Substitutions in a minibinder for a phage tail assembly protein

The target is a phage tail assembly protein from Phyllobacteriaceae, or possibly one domain of it: MYRLDPNPTFWAKVTVRPLGGGANEDFRVKFRALPASEYNAYDLNNPEQTRDFLVDTLEDVEDIQTLDGKSLAYSDAIRDQLIDLSHVRLAMVNAYHATFREALSGN

Its site is mostly helical, with loops and a little strand alongside. The starting binder has 64 residues: MNYEEIREEFEEMYYAFKEFGLTDGMKKNKGVFVNVLQYEDEFDDDIDEDEVKDMLSDIFDELQ

Backbone model:
């Protein structure tokens, strides 16, 4: 028996290169793996489509803290804050593709 | 990674995405694909990242 999952998900490590320099920081994101028809519709050179891509794929986050060290749980507000930071947005896009690359090849 | 390893990993990534029918998105998203490895992987100290970007851009165009 085969179970069709139309919305498979995967966890990815997101490596953020800080704007002021210093050591990279990372967190984890749960992504929905887009079917081909949805992935092929996105133009990730367009900032608004990149935002829409991340809104469409980002389902959960872990290992995010406030500056005073309190853990933050996933929320749409936290998602939107991460996406609005261009260096974090770039890191999430790269993490999606890097991890999807490994999932496609790593069976 | 040296230049040969970067090329091999990039080609593996390209063919994996193509095999899963993602070609239209790949055409639009070339910039993501040519930058993923230098962002996510560790290159040897003697690697020039600008040369990698040019090399992978050329390979991407050849594979189309």
């Amino acid at each position: 028996m085969y179970r069709l999952d139309p919305n498979p998900t995967f966890w990815a490590k997101v490596t953020v290169r800080p704007l002021g320099g210093g050591a990279n920081e990372d967190f984890r994101v749960k992504f929905r793996a887009l079917p081909a028809s949805e992935y092929n519709a996105y133009d990730l050179n367009n900032p608004e489509q990149t935002r829409d891509f991340l809104v469409d794929t980002l389902e959960d986050v872990e290992d995010i803290q406030t500056l005073d060290g309190k853990s933050l749980a996933y929320s749409d507000a936290i998602r939107d804050q991460l996406i609005d930071l261009s260096h974090v947005r770039l890191a999430m896009v790269n993490a999606y593709h890097a991890t999807f690359r490994e999932a496609l090849s790593g069976n | 990674m040296n230049y040969e390893e970067i090329r091999e990993e990039f080609e593996e990534m390209y063919y994996a995405f193509k095999e899963f029918g993602l070609t239209d998105g790949m055409k639009k998203n070339k910039g993501v694909f040519v930058n993923v490895l230098q962002y996510e992987d560790e290159f040897d100290d003697d690697i020039d990242e600008d040369e990698v970007k040019d090399m992978l851009s050329d390979i991407f165009d050849e594979l189309q």

The site spans target A36 to N45 and L90 to S105, plus T15 and R17. Facing it are the binder's first helix, up to F20, and its second, from L22 to E40. Nothing here is measured: structures and outcomes alike are computed. Each mutant is made from, and compared with, the best binder so far, called the incumbent. Target residues are marked as such, and all others are the binder's.

1. Does N35S, at a second-helix position with no steady target contact, reduce predicted binding? No, it increases it, and the mutant becomes the incumbent. S35 also lacks a lasting partner, though E9 now packs against target R101 and A16 against target F100. These distant changes do not readily explain the gain.

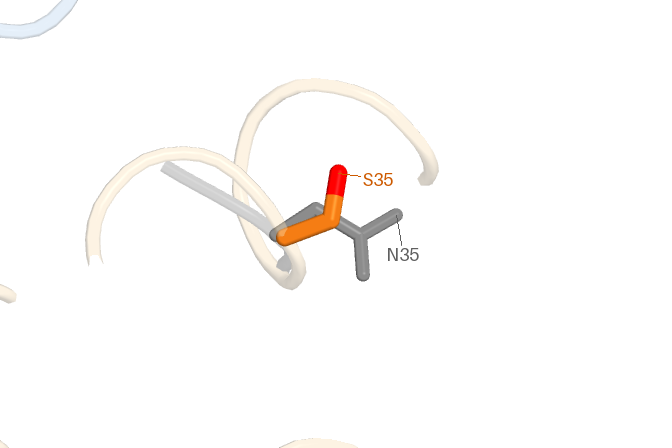
N35S is shown with the old side chain gray and the new orange; target residues, blue in other close-ups, are too distant to be drawn. Throughout, dashed lines are the polar contacts of just the one model drawn; the discussion ignores those that don't recur across predictions.

2. Could you tell me whether V34L, at the neighbouring position that likewise lacks target contact, improves modelled affinity? No, it is about steady, and the incumbent stays. L34 does not engage the target either, which may be why a slightly larger hydrophobic side chain matters little.

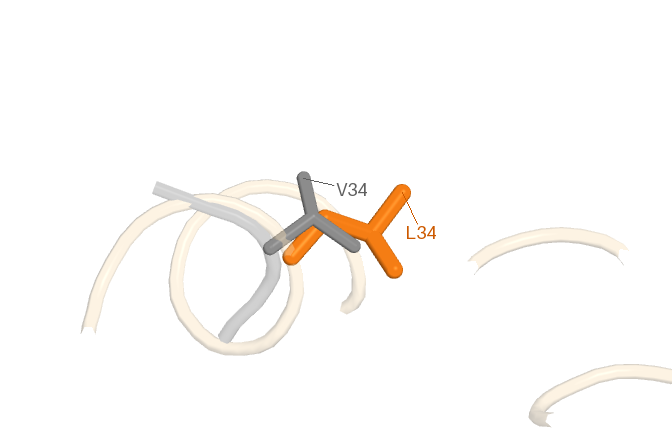
V34L is shown with no target residue near enough to draw.

3. L37, in the second helix, rests against target R101. Is L37E affinity-enhancing, affinity-reducing or affinity-neutral? It is predicted to be strongly affinity-reducing and is discarded. No reliable bound arrangement emerges. Glutamate could in principle pair with arginine, so the loss suggests that leucine's hydrophobic packing, perhaps within the binder itself, matters more.

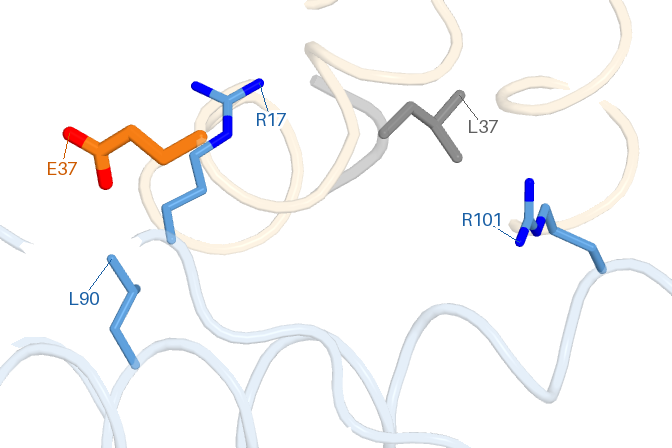
L37E is laid onto the earlier design's pose beside target R17, L90 and R101.

4. M13, in the first helix, touches target H97 and R101. Does M13F reduce binding? Yes, predicted binding falls, and the incumbent stands. F13 keeps both partners, but V32 loses target L44 and V36 loses target N94. In this background, the rigid ring may nudge the second helix out of place.

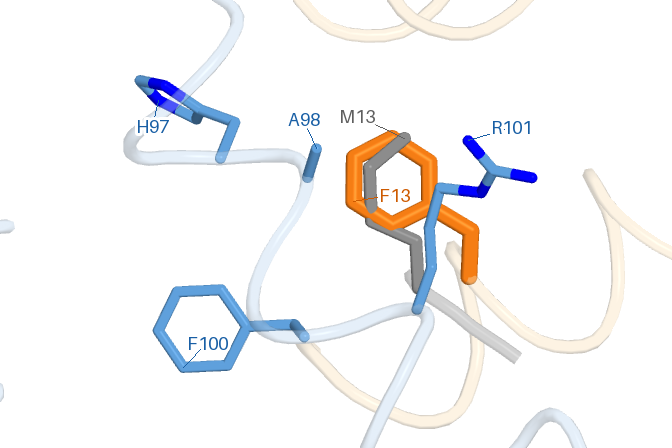
M13F is shown with target H97, A98, F100 and R101.

5. E12 touches target R101, F17 meets target Y39, H97 and F100, and L22 lies against target A36, Y39 and F100. Would you say that E12D/F17Y/L22K improves affinity? No, computed affinity drops, and the mutant is set aside. D12 hardly reaches target R101 and Y17 loses target H97, while K22 keeps its partners and adds a hydrogen bond to the target L34 backbone. Polar groups may suit this largely hydrophobic patch poorly, though no substitution is isolated.

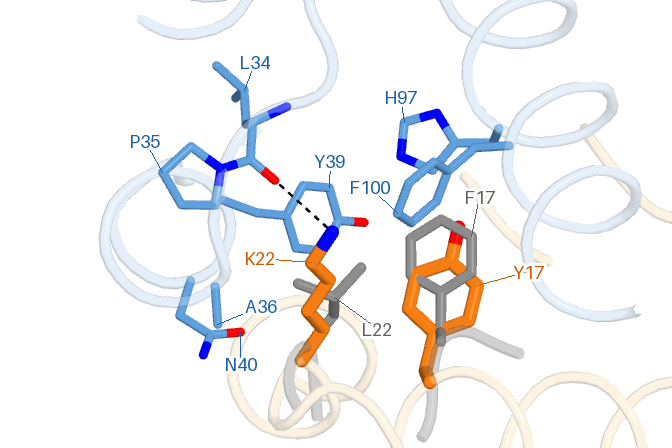
L22K and F17Y are shown with target L34, A36, Y39, H97 and F100.

6. F20 touches target F100, A103 and L104, and V36 touches target N94 and A98. N29 hydrogen-bonds to target Y39 and the backbone of target Y42 and L44. How would you categorise F20V/N29L/V36L? It is sharply affinity-reducing in the model and is rejected. The binder finds no dependable placement. Leucine cannot make asparagine's side-chain hydrogen bonds, a plausible cause, but the size changes at 20 and 36 may contribute.

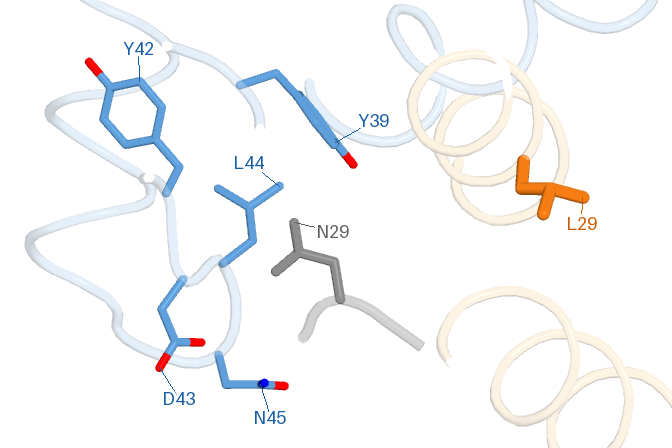
N29L is laid onto the earlier design's pose near target Y39, Y42 and L44.

7. F10, in the first helix, and V34 have no steady target partners, while M13 touches target H97 and R101. Does F10L/M13F/V34L reduce binding? No, predicted binding increases, and all three are carried forward. F13 adds target A98 to methionine's contacts, while L10 and L34 stay off the interface. Since M13F alone is harmful and V34L alone neutral, context evidently matters. Perhaps the smaller L10 makes room for the new ring, but F10L is not tested alone.

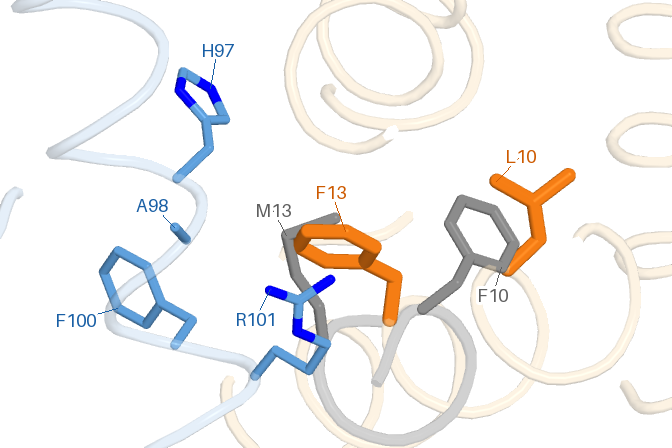
M13F and F10L are shown with target H97, A98, F100 and R101.

8. In this incumbent, F13 touches target H97, A98 and R101, S35 hydrogen-bonds to target N94, and V36 meets target N94 and A98. Can you tell whether F13Y/S35N/V36H improves affinity? No, modelled affinity drops steeply, and none is kept. Y13 retains only target R101, N35 merely grazes target L90 and N94, and H36 keeps valine's partners. The lost hydrogen bond and the added polar bulk near target A98 could both be responsible.

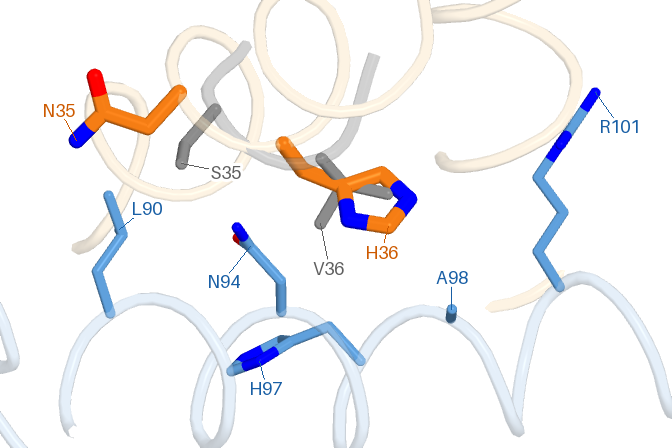
V36H and S35N are shown with target L90, N94, H97, A98 and R101.

9. F17 sits among target Y39, H97 and F100, V32 sits among target L44, V93 and H97, and E40 forms a salt bridge with target R101. Does F17Y/V32I/E40D count as enhancing, reducing or neutral? It greatly reduces predicted affinity and is dropped. I32 keeps the same partners, but Y17 trades target H97 and F100 for target L104, and D40 loses the bridge. Aspartate is probably too short, and tyrosine's hydroxyl may again unsettle the aromatic cluster.

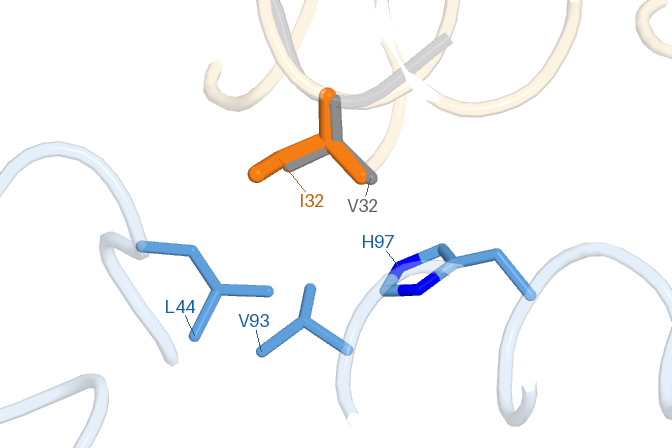
V32I is shown with target L44, V93 and H97.

10. T23 grazes target N40, and D24 rests against it. Binder Y39 touches target T15, R17 and A91, with hydrogen bonds to the first two. Could you say whether T23I/D24E/Y39Q improves affinity? Yes, computed affinity improves, making this the incumbent. I23 and E24 contact the target much as their predecessors do, while Q39 exchanges tyrosine's contacts for a hydrogen bond to target N94. Pairing two amides may help seat the helix, though the credit cannot be divided.

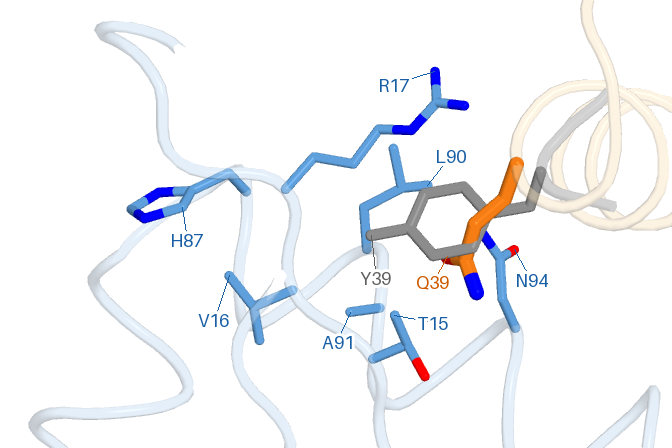
Y39Q is shown with target T15, R17, A91 and N94.

11. E12 only brushes target S105. K28 hydrogen-bonds to the backbone of target N40 and A41, and N29 to that of target Y42 and L44. Does E12Y/K28F/N29I reduce binding? Yes, predicted binding falls greatly, and the incumbent remains. No convincing complex forms in the model. Hydrophobic side chains at 28 and 29 cannot bond to the target's backbone, which probably contributes.

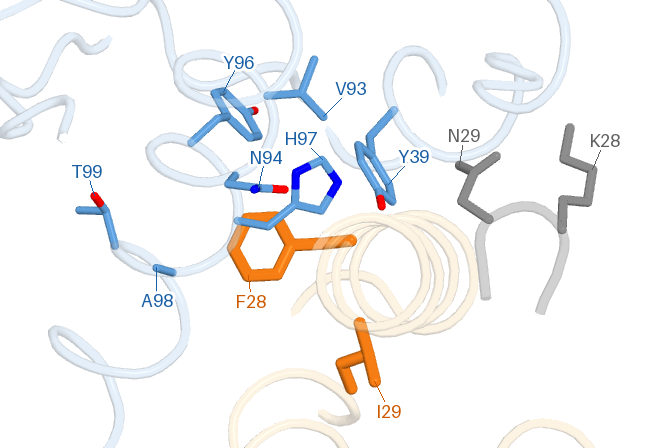
K28F and N29I are laid onto the earlier design's pose, with target Y39, V93, N94 and H97.

12. Besides those side-chain bonds, K28 uses its own backbone to hydrogen-bond to target N45. Would you expect K28L alone to improve affinity? No, modelled affinity drops sharply, so lysine stays. Again the binder cannot be placed reliably. This isolates position 28 and suggests that lysine's amino group, reaching the target's backbone carbonyls, supplies something hydrocarbon cannot.

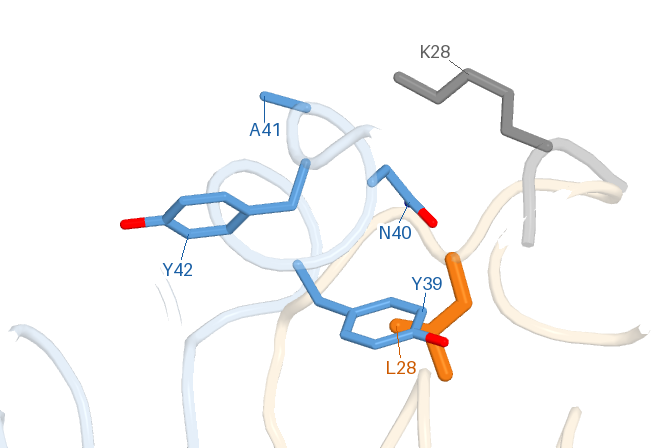
K28L is laid onto the earlier design's pose beside target Y39, N40, A41 and Y42.

13. S35 and Q39 both hydrogen-bond to target N94, and E40 pairs with target R101. Which category fits S35F/Q39Y/E40G? It is strongly affinity-reducing by prediction and is not kept. F35 lies against target L90 and N94, binder Y39 recovers its earlier contacts, and G40 just skims target R17. The added packing apparently cannot replace the lost polar bonds, and glycine may also loosen the helix.

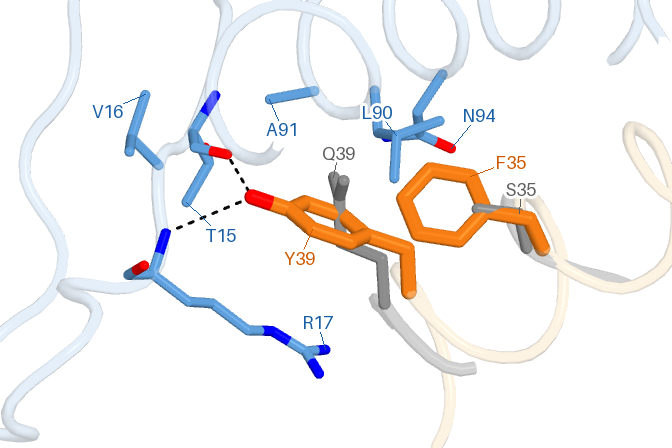
Q39Y and S35F are shown with target T15, R17, L90, A91 and N94.

14. F20 touches target L104, V32 nestles against target L44, V93 and H97, and Q39 bonds to target N94. Does F20W/V32L/Q39A reduce binding? Yes, computed binding is much weaker, and the mutant is discarded. W20 only brushes target A36, L32 loses target L44, and A39 bonds through its backbone to target R17 instead. K28 and N29 lose their bonds to target A41 and Y42 respectively, so the larger side chains may be prising the binder from the target's loop.

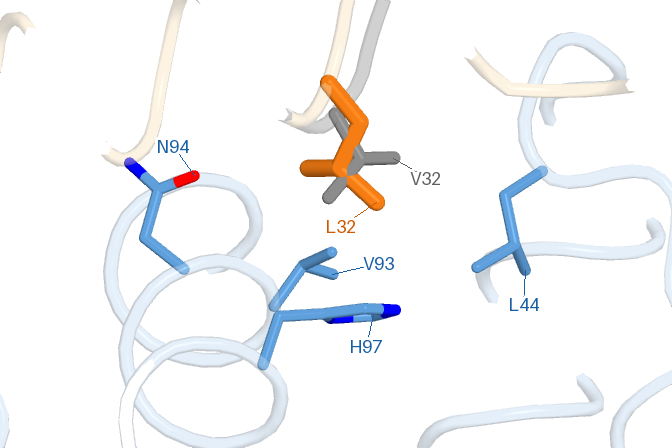
V32L is shown with target L44, V93, N94 and H97.

15. F17 meets target Y39, H97 and F100, L22 meets target A36 and Y39, and E24 meets target N40. Can you say whether F17I/L22E/E24K enhances affinity, reduces it or is neutral? Predicted affinity is greatly reduced, and the incumbent holds. I17 keeps only target F100, E22 keeps only target A36, and K24 scarcely reaches target N40. Hydrogen bonds from G21 to target N40 and K28 to target A41 also disappear. Poorer hydrophobic cover of target Y39 is one likely cause.

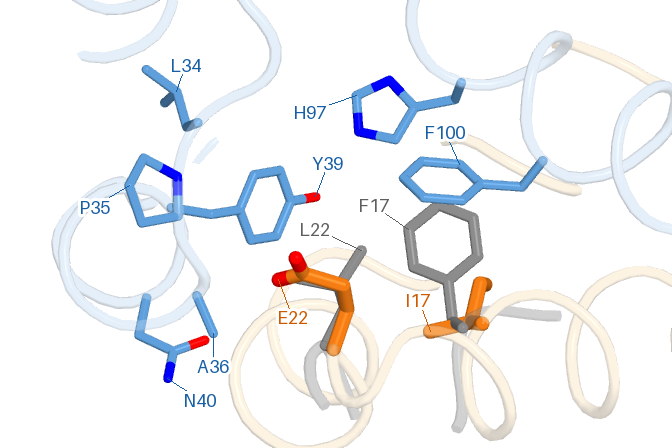
L22E and F17I are shown with target A36, Y39, N40, H97 and F100.

16. F33 leans on target H97, while S35 and Q39 bond to target N94. Does F33I/S35I/Q39S reduce binding? Yes, the modelled loss is large, and none is adopted. I33 and S39 make only glancing contact with the old partners, and I35 touches target L90 instead. Losing an aromatic contact together with the bonds to target N94 plausibly explains the result.

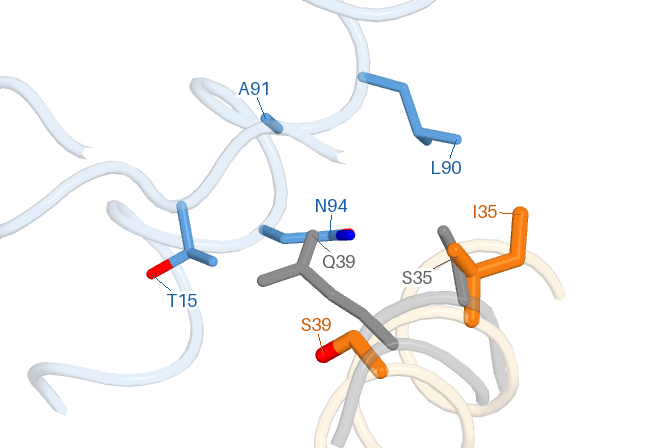
S35I and Q39S are shown with target T15, L90, A91 and N94.

17. E19, late in the first helix, has no steady target partner, V32 fits against target L44, V93 and H97, and L37 now only grazes target R101. Could you tell me whether E19P/V32S/L37F improves affinity? No, predicted affinity drops heavily, and the mutant is rejected. No trustworthy bound structure results. Proline may disrupt the helix, serine may leave a hydrophobic patch uncovered, and phenylalanine may crowd its neighbours, but these effects cannot be separated.

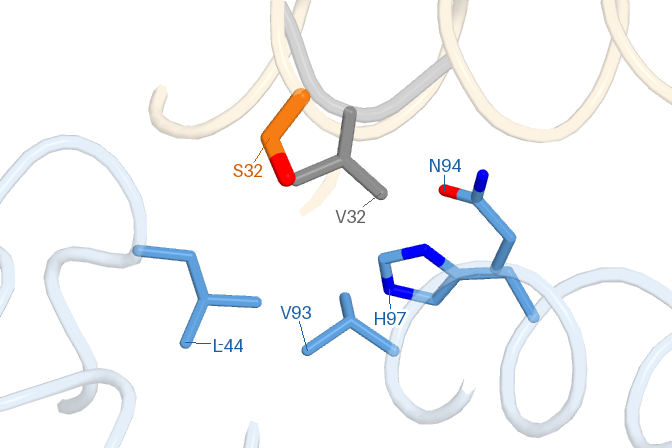
V32S is laid onto the earlier design's pose near target L44, V93, N94 and H97.

The best design overall is mutant 10, which carries F10L/M13F/T23I/D24E/V34L/N35S/Y39Q. It has a confidently modelled interface and is predicted to bind far better than the start: MNYEEIREELEEFYYAFKEFGLIEGMKKNKGVFLSVLQQEDEFDDDIDEDEVKDMLSDIFDELQ

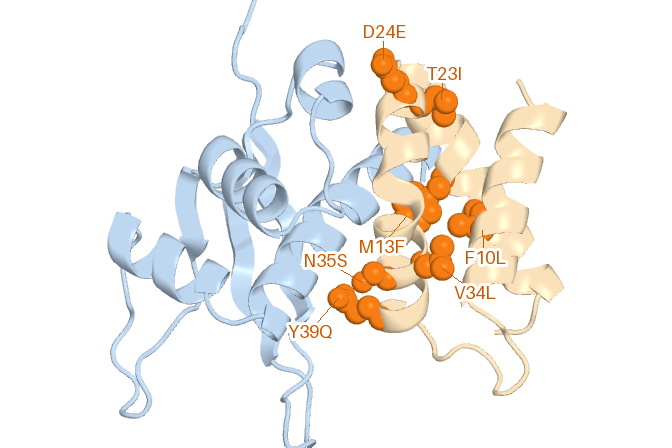
The final complex shows the target in pale blue and the binder in pale orange, with side chains that differ from the start as orange spheres.

The predictions favor a hydrophobic centre on the binder: F17 against target Y39, H97 and F100, L22 against target A36 and Y39, F20 against target L104, and F33 against target H97. Compact valines appear to suit position 32, by target L44 and V93, and position 36, by target A98. Phenylalanine at 13 is favored only in the company of L10 and L34.

Around that centre they favor polar side chains of suitable reach. K28 and N29 bond to the target backbone between N40 and L44, S35 and Q39 bond to target N94, and E9 and E40 form salt bridges with target R101.

The clearest things to avoid, each predicted from a single substitution, are trading K28 for leucine and L37 for glutamate. Combined substitutions argue more tentatively against tyrosine at 17, charge at 22, hydrophobic residues at 29 or 35, extra bulk at 32 or 36, and a shorter side chain at 40.